Designing a minibinder against an Arcicella DUF6169 family protein

The target is a DUF6169 family protein from Arcicella.

Target sequence: MSSKRYNPYQINILEQTQNGFVFYFKTAHEIEYIASFKKADYYFTEDCHQRFNVYDFTLINQQDLQKTKDFRIKDTIHKMIDYFMKENGHAIVYICDGLDDKAEARHRLFQWWYASFATDEYQAHFRKIEFEGYDNYVGILSLKEDMGFESYVNWLEIVG

Starting binder sequence: MRRRRRSARNSEVLFRALLRYQRAEEDYLRQLRRLLQRRAAGGPDAATAADLEELIDRYRADVRSIDRAVERALQ

Computed backbone of the complex, before any changes:
Amino acid sequence: MSSKRYNPYQINILEQTQNGFVFYFKTAHEIEYIASFKKADYYFTEDCHQRFNVYDFTLINQQDLQKTKDFRIKDTIHKMIDYFMKENGHAIVYICDGLDDKAEARHRLFQWWYASFATDEYQAHFRKIEFEGYDNYVGILSLKEDMGFESYVNWLEIVG
Amino acid sequence: MRRRRRSARNSEVLFRALLRYQRAEEDYLRQLRRLLQRRAAGGPDAATAADLEELIDRYRADVRSIDRAVERALQ
């Protein structure tokens, strides 16, 4: 019987400031990932009282070089988000800008992580937003106890 | 229910700004990766603390530029 175990890569913290965290890991295939969590309260209007709980999550990789699926990447994303959320923020927004030709792939990786690990502790809303001629992919994820989740989602639904 | 035009316009301004902030963040992270590669390579051309400070300053300037554009648009 196949058994897949939780097996994240080692995560290194490159930056830890009042503005956020920057994390780094390298895969067994020598692909480098860099990720950040940065305060994102200024994305929201002042009527979102919980906006200070929100961080922007950004993940950059060399996907052009990776040809095989690596299940350890989603384990590493889980470890990173879980570490961050337990200590700092209650919510993240993840934006895949449509000008990046890898945007849909990054969005699917984040959705896969959520479906694989996160549904017990977290809640999420995902949306494709056509804006100024491009498809953009946005995910909002929060701890289930975050009272701001509906406000974050309502903000996302305004742009049509 | 009909959407108010001013509220919809403000939401578009904020979403455009959000995309610009995201692009600035991605650019910062890509350049940081390049600095890490240079530091790992070593030698006379290795990345320095001053190179990192300059990168951070450029990122902050980009963010401030976006902030100002948002302020003007929501005025």

All structures here are predicted, and every binding outcome is computed from them rather than measured.

1. The first candidate makes the binder substitutions Y21->M and Q22->Y, and predicted engagement of the target falls far below that of the starting design. Originally, Y21 rests against target Y42 and Y43, while Q22 hydrogen-bonds to target T58 and touches I95. The candidate cannot be placed reliably on the target. Lost aromatic packing at 21 or added bulk at 22 could be responsible, and the starting design is kept.

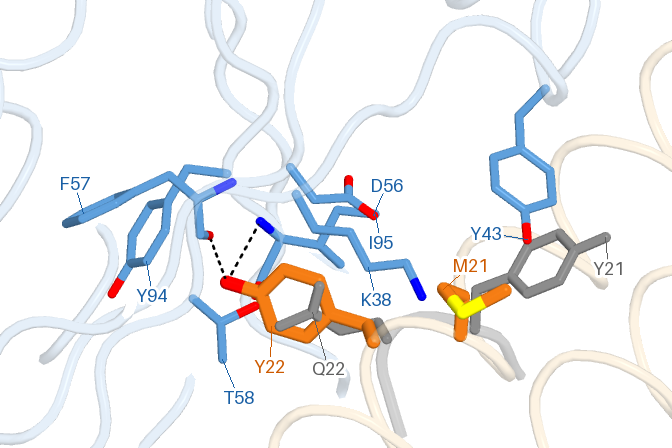
Q22->Y and Y21->M are shown near target Y43, T58 and I95, with old side chains gray, new ones orange and target residues blue. The close-ups each come from a single predicted structure, whose polar contacts are dashed; the description keeps to bonds found in a majority of the models.

2. The next candidate tests R23->K, and the result is a large predicted loss against the starting design. Binder R23 forms a salt bridge with target D97 and packs against L99. With lysine, no dependable binding mode emerges. Since the positive charge is preserved, the site may depend on arginine's longer reach or its broad, flat guanidinium group.

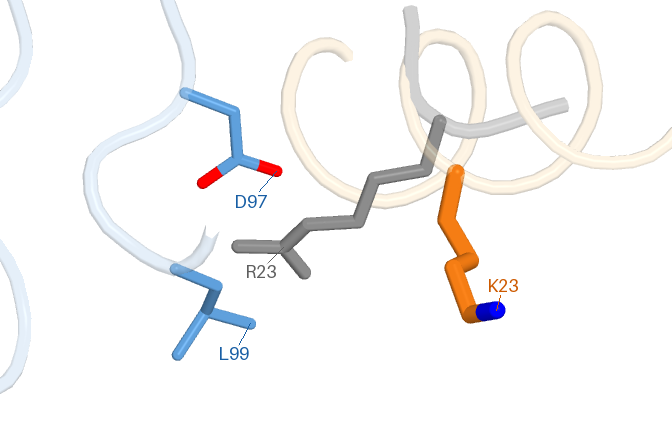
R23->K is shown beside target D97 and L99, with the candidate laid onto the earlier design's pose.

3. Once R16->K and L29->Q are made, the binder is predicted to hold the target far more loosely. R16 had packed against target F131 and paired with E132, while L29 sat on a largely nonpolar strand surface formed by target V22, I34, S36, T58 and I60. The new placement is uncertain. A polar amide probably suits that surface poorly, but either substitution could cause the loss.

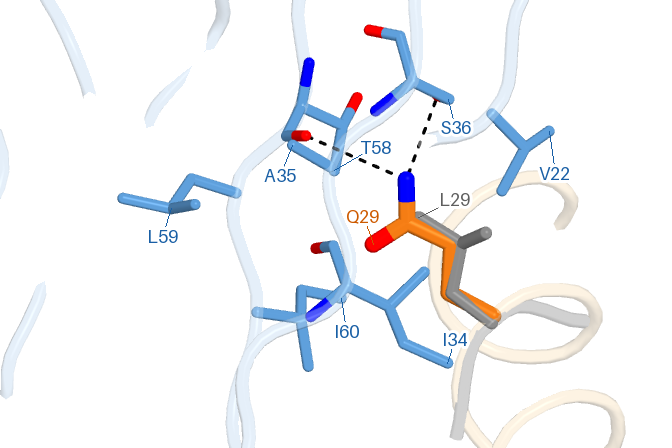
L29->Q is shown among target V22, I34, S36, T58 and I60.

4. With R16->L and Q22->L, predicted binding comes out weaker than for the starting design. The binder takes a different pose, in which L16 has no stable contact to replace those of arginine with target F131 and E132. Residue 22 leaves target T58 and I95 for V22, I34, S36 and I60, where binder L29 previously sat. A new leucine may favor this other alignment, although its effect is not isolated.

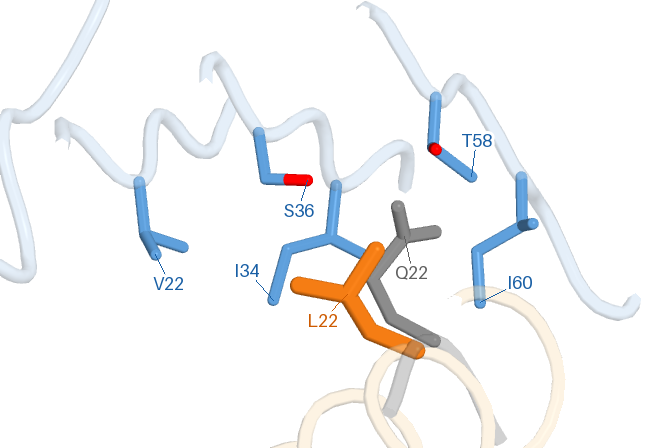
Q22->L is shown near target V22, I34, S36 and I60, with the old binder laid onto the new pose.

5. With R16->I alone, the binder is expected to bind far less tightly. No convincing arrangement of the complex is found. Isoleucine cannot reproduce the salt bridge to target E132, and its short, branched side chain may not reach F131. Position 16 therefore seems to need more than hydrophobic character.

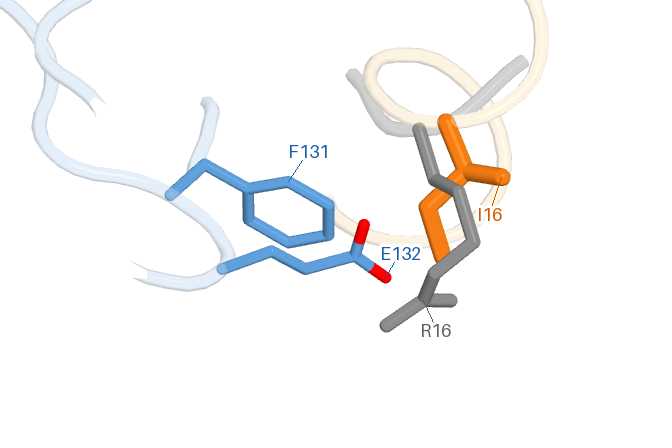
R16->I is shown beside target F131 and E132.

6. Together, E26->W and L29->G give the binder a much weaker predicted grip on the target. E26 had touched target I60 and paired with R106, though it lay near the like charge of D100. The candidate has no well-defined position on the target. Tryptophan removes the charge at 26, while glycine removes the packing side chain at 29 and tends to destabilize helices, so both may contribute.

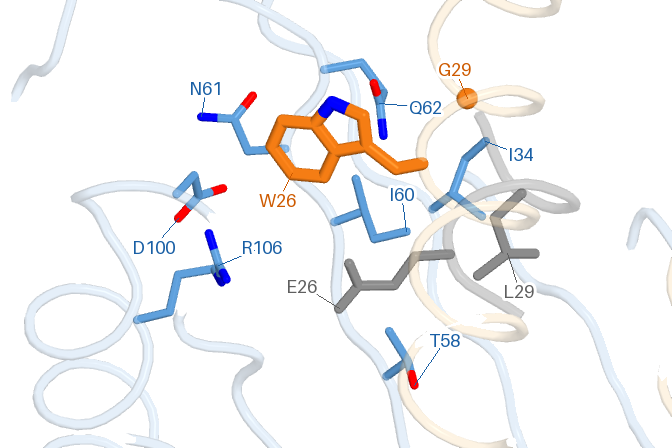
E26->W and L29->G are shown with target I34, I60, D100 and R106.

7. The effect of Y21->R and Q22->K is improved predicted binding relative to the starting design. K22 keeps glutamine's contacts with target T58 and I95, and adds a salt bridge to D56 and a hydrogen bond to the F57 backbone. R21 still touches target Y42, but gives up Y43 and approaches the positive K38. Lysine's added polar contacts are a plausible explanation, though neither substitution is tested alone. Both are carried forward.

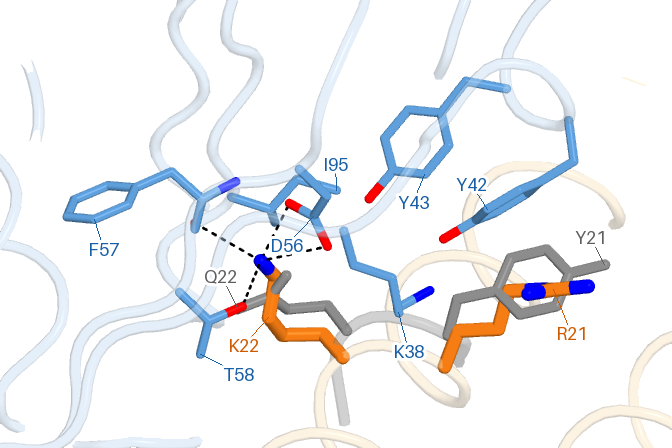
Q22->K and Y21->R are shown with target K38, Y42, D56, F57 and T58.

8. When L19->V is examined, the prediction is a loss relative to the best design so far. Binder L19 lies against target D97, F131 and N136, whereas valine only grazes D97 and N136. Binder S11 also loses its hydrogen bonds to the target backbone at I158 and G160. Valine appears too short to fill this space, and leucine stays.

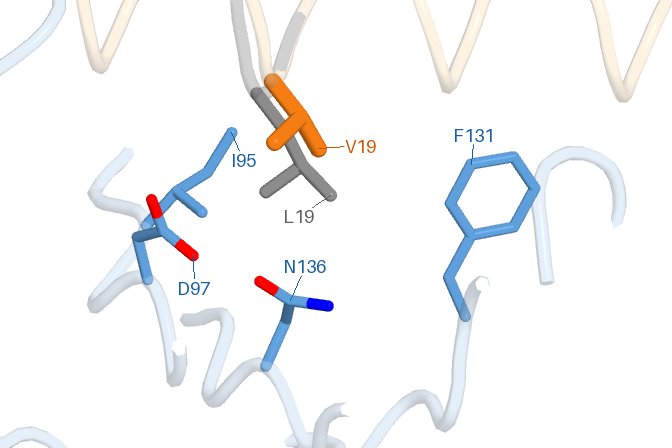
L19->V is shown with target I95, D97, F131 and N136.

9. Once V70->A is introduced, the modelled binder holds the target more tightly. V70, on the binder's second helix, has no persistent target contact, and alanine merely brushes target Y42. Elsewhere, binder E25 gains a salt bridge to target K38 and binder L29 reaches target A35, while binder S11 and F15 lose some contacts. The smaller residue may let the helices settle differently, but its own contacts do not explain the gain. A70 is carried forward.

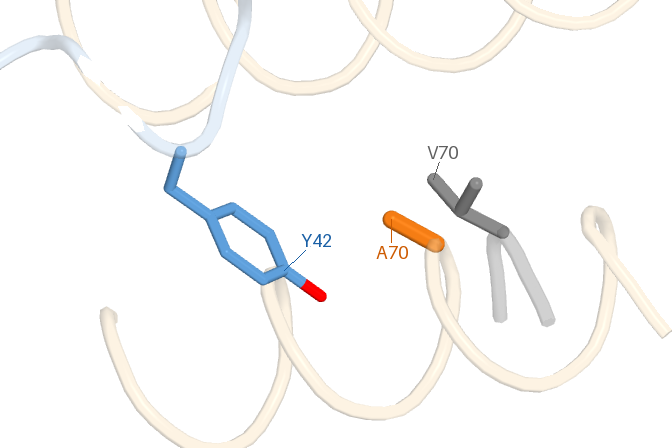
V70->A is shown beside target Y42.

10. With L14->V and L19->W, computed binding comes out far weaker than for the best design so far. Binder L14 packs against target Y43 and T45, while valine only skims Y43 and W155. W19 keeps target F131, reaches D97 and L99, and hydrogen-bonds to N136, but binder L18 loses target I95. Valine may underfill its site, or tryptophan may displace neighboring packing. Neither is kept.

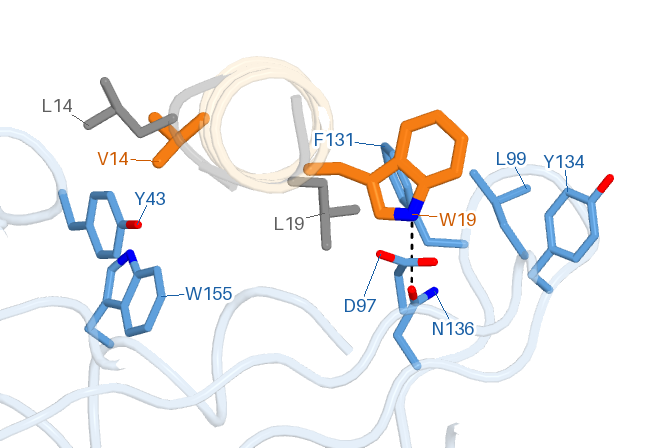
L19->W and L14->V are shown with target Y43, D97, F131, N136 and W155.

11. With R33->Y, the binder is expected to bind less tightly. R33 lies against target E32 and I34. Tyrosine retains these contacts, adds packing with target Y24 and Q62, and hydrogen-bonds to Y24 and E32. However, binder E25 loses its salt bridge to target K38 and its contact with T58. The local gains may come at the expense of fit elsewhere, and arginine stays.

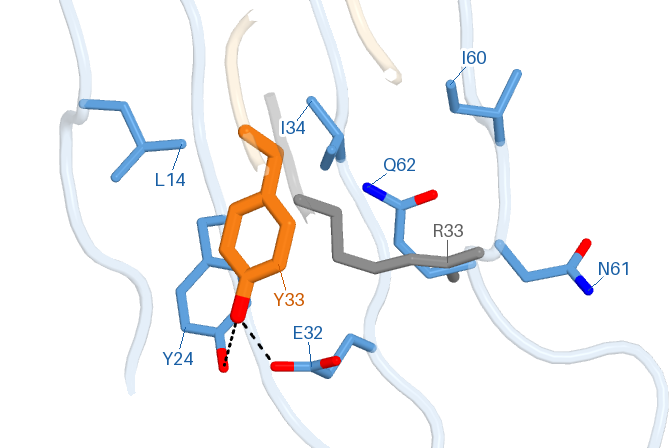
R33->Y is shown among target Y24, E32, I34 and Q62.

12. The pair A17->F and R21->M lowers the binder's predicted affinity. In the best design so far, both positions touch target Y43, and after substitution both touch Y42 instead. Binder L29 also loses target A35. Extra hydrophobic surface apparently does not make up for leaving Y43, though the effects of the two substitutions cannot be separated. Both are dropped.

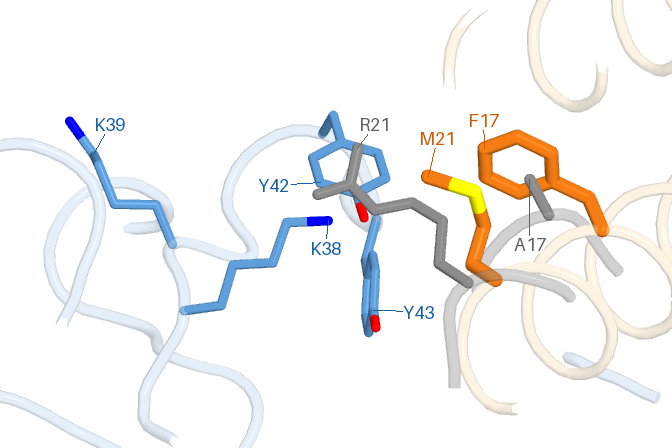
R21->M and A17->F are shown with target K38, K39, Y42 and Y43.

13. The effect of Q37->S is reduced predicted engagement relative to the best design so far. Binder Q37 packs against and hydrogen-bonds to target E32, whereas serine makes no lasting contact. The pose shifts, drawing binder E25 away from target K38 and toward the like charge of D56. Glutamine's length probably helps anchor this end of the first helix, and it is retained.

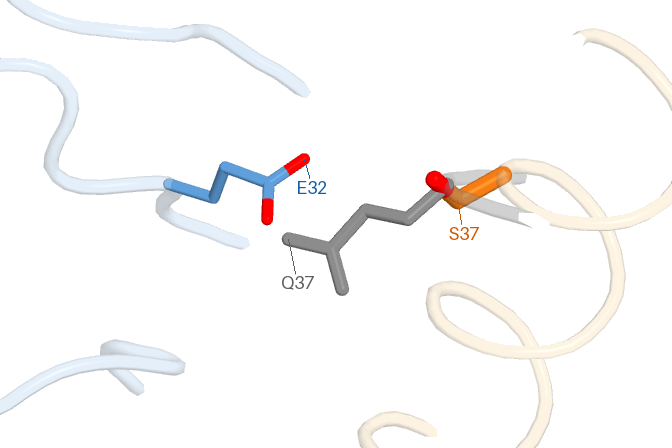
Q37->S is shown beside target E32.

14. This candidate tests E12->Y and E71->D, and the result is a predicted gain over the best design so far. Y12 keeps glutamate's contact with target F131 and adds packing and a hydrogen bond to E132. D71 hydrogen-bonds to target Y42, which E71 scarcely reached, and binder A70 now packs against that ring. Either substitution could supply the gain, which comes even though binder K22 loses its salt bridge to target D56. Both are carried forward.

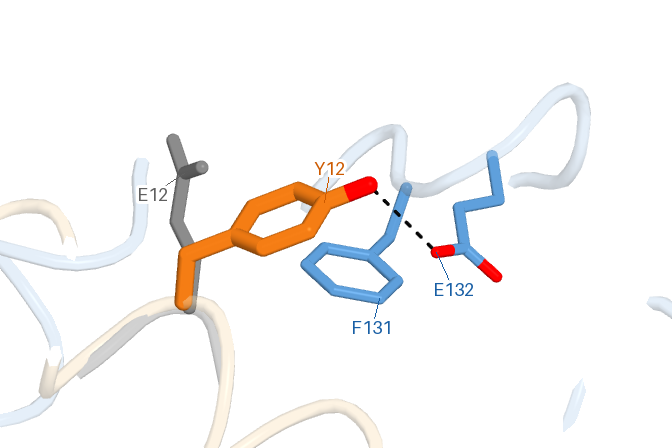
E12->Y is shown beside target F131 and E132.

15. Once L14->Y is made, the binder is predicted to hold the target much more loosely. Leucine packs against target Y43 and T45. Tyrosine keeps Y43, hydrogen-bonds to its backbone, and trades T45 for W155 and V159. Meanwhile, binder F15 loses its packing with target W155, as does binder R16 with target E132. The larger ring may intrude on the space that F15 uses. Leucine stays.

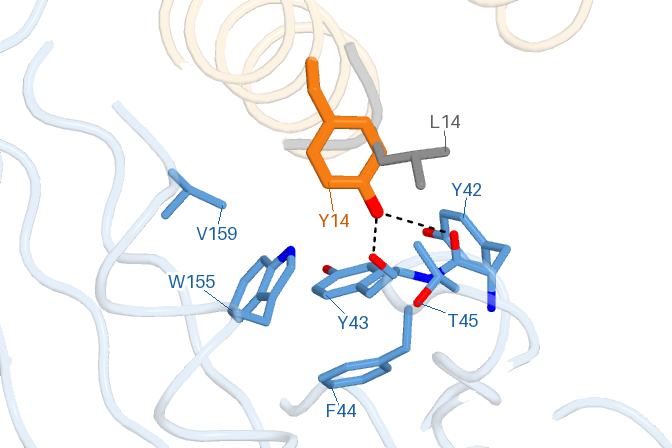
L14->Y is shown with target Y43, T45, W155 and V159.

16. With R33->Y, now in the design carrying Y12 and D71, predicted binding comes out weaker than for the best design so far. Tyrosine again adds packing with target Y24 and Q62 and a hydrogen bond to E32, but gives up arginine's hydrogen bond to N61. Binder Y59 also loses its bond to target K38. In both backgrounds binder L29 loses target A35, suggesting that tyrosine disturbs how the helix sits. Arginine is kept.

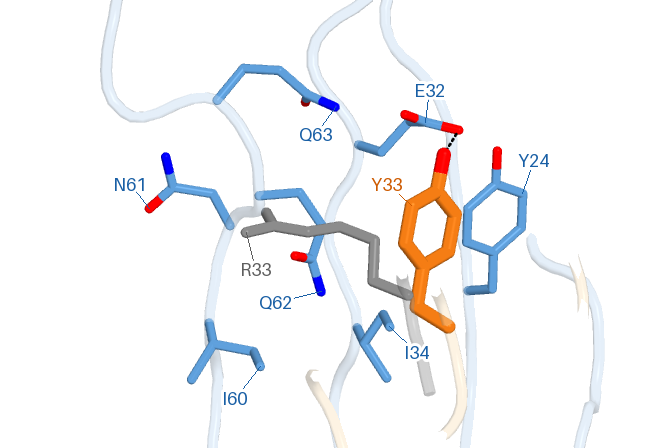
R33->Y is shown with target Y24, E32, I34, N61 and Q62.

17. With R23->I and L29->K, the binder is expected to bind far less tightly. No trustworthy pose remains. Isoleucine cannot form the salt bridge from position 23 to target D97, and lysine puts a charge where leucine covered target V22, I34 and I60. Either could be damaging, in line with earlier candidates altered at these positions, and neither is kept.

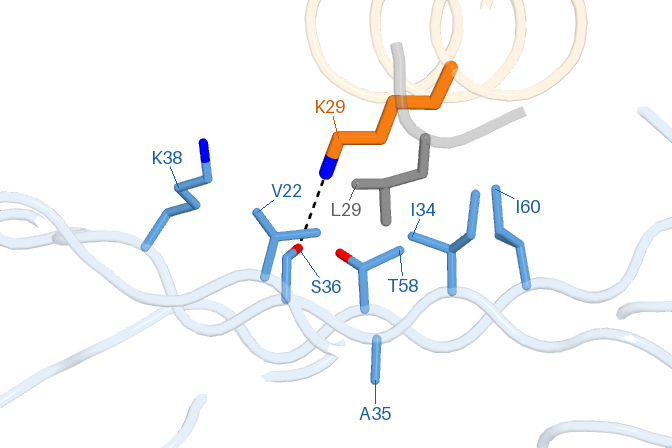
L29->K is shown among target V22, I34, S36, T58 and I60.

The best design overall is candidate 14, which carries E12->Y, Y21->R, Q22->K, V70->A and E71->D. It is predicted to bind far better than the starting design, and its interface is modelled with confidence.

Final binder sequence: MRRRRRSARNSYVLFRALLRRKRAEEDYLRQLRRLLQRRAAGGPDAATAADLEELIDRYRADVRSIDRAADRALQ

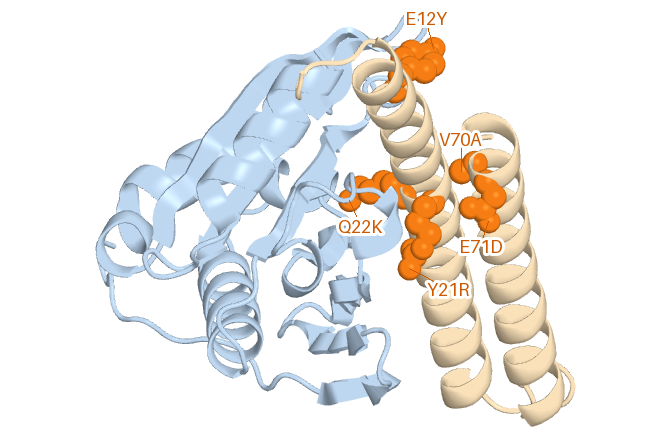
The final complex is shown with the target pale blue, the binder pale orange and the side chains that differ from the start as orange spheres.

The predictions favor a long binder helix that lays nonpolar side chains across the target. Binder F15 and L18 pack around target W155, binder L19 meets target I95 and F131, and binder L29 covers the strand surface around target V22, I34 and I60. Leucine is preferred to the alternatives tried at binder positions 14, 19 and 29, although 29 is only ever changed alongside another position.

Around this core, the predictions favor long polar side chains on the binder: R16 for target E132, R23 for target D97, and R33 and Q37 near target E32. The binder pair R21 and K22 is favored beside target Y43 and I95, as is the pair Y12 and D71, which hydrogen-bond to target E132 and Y42 respectively. At binder position 70, the small alanine is preferred to valine.

The predictions argue against shortening the side chains that reach the target's acidic residues, even when the charge is conserved, and against glycine or polar residues at binder position 29. They also disfavor tyrosine at binder positions 14 and 33, where new local contacts come with losses elsewhere in the interface.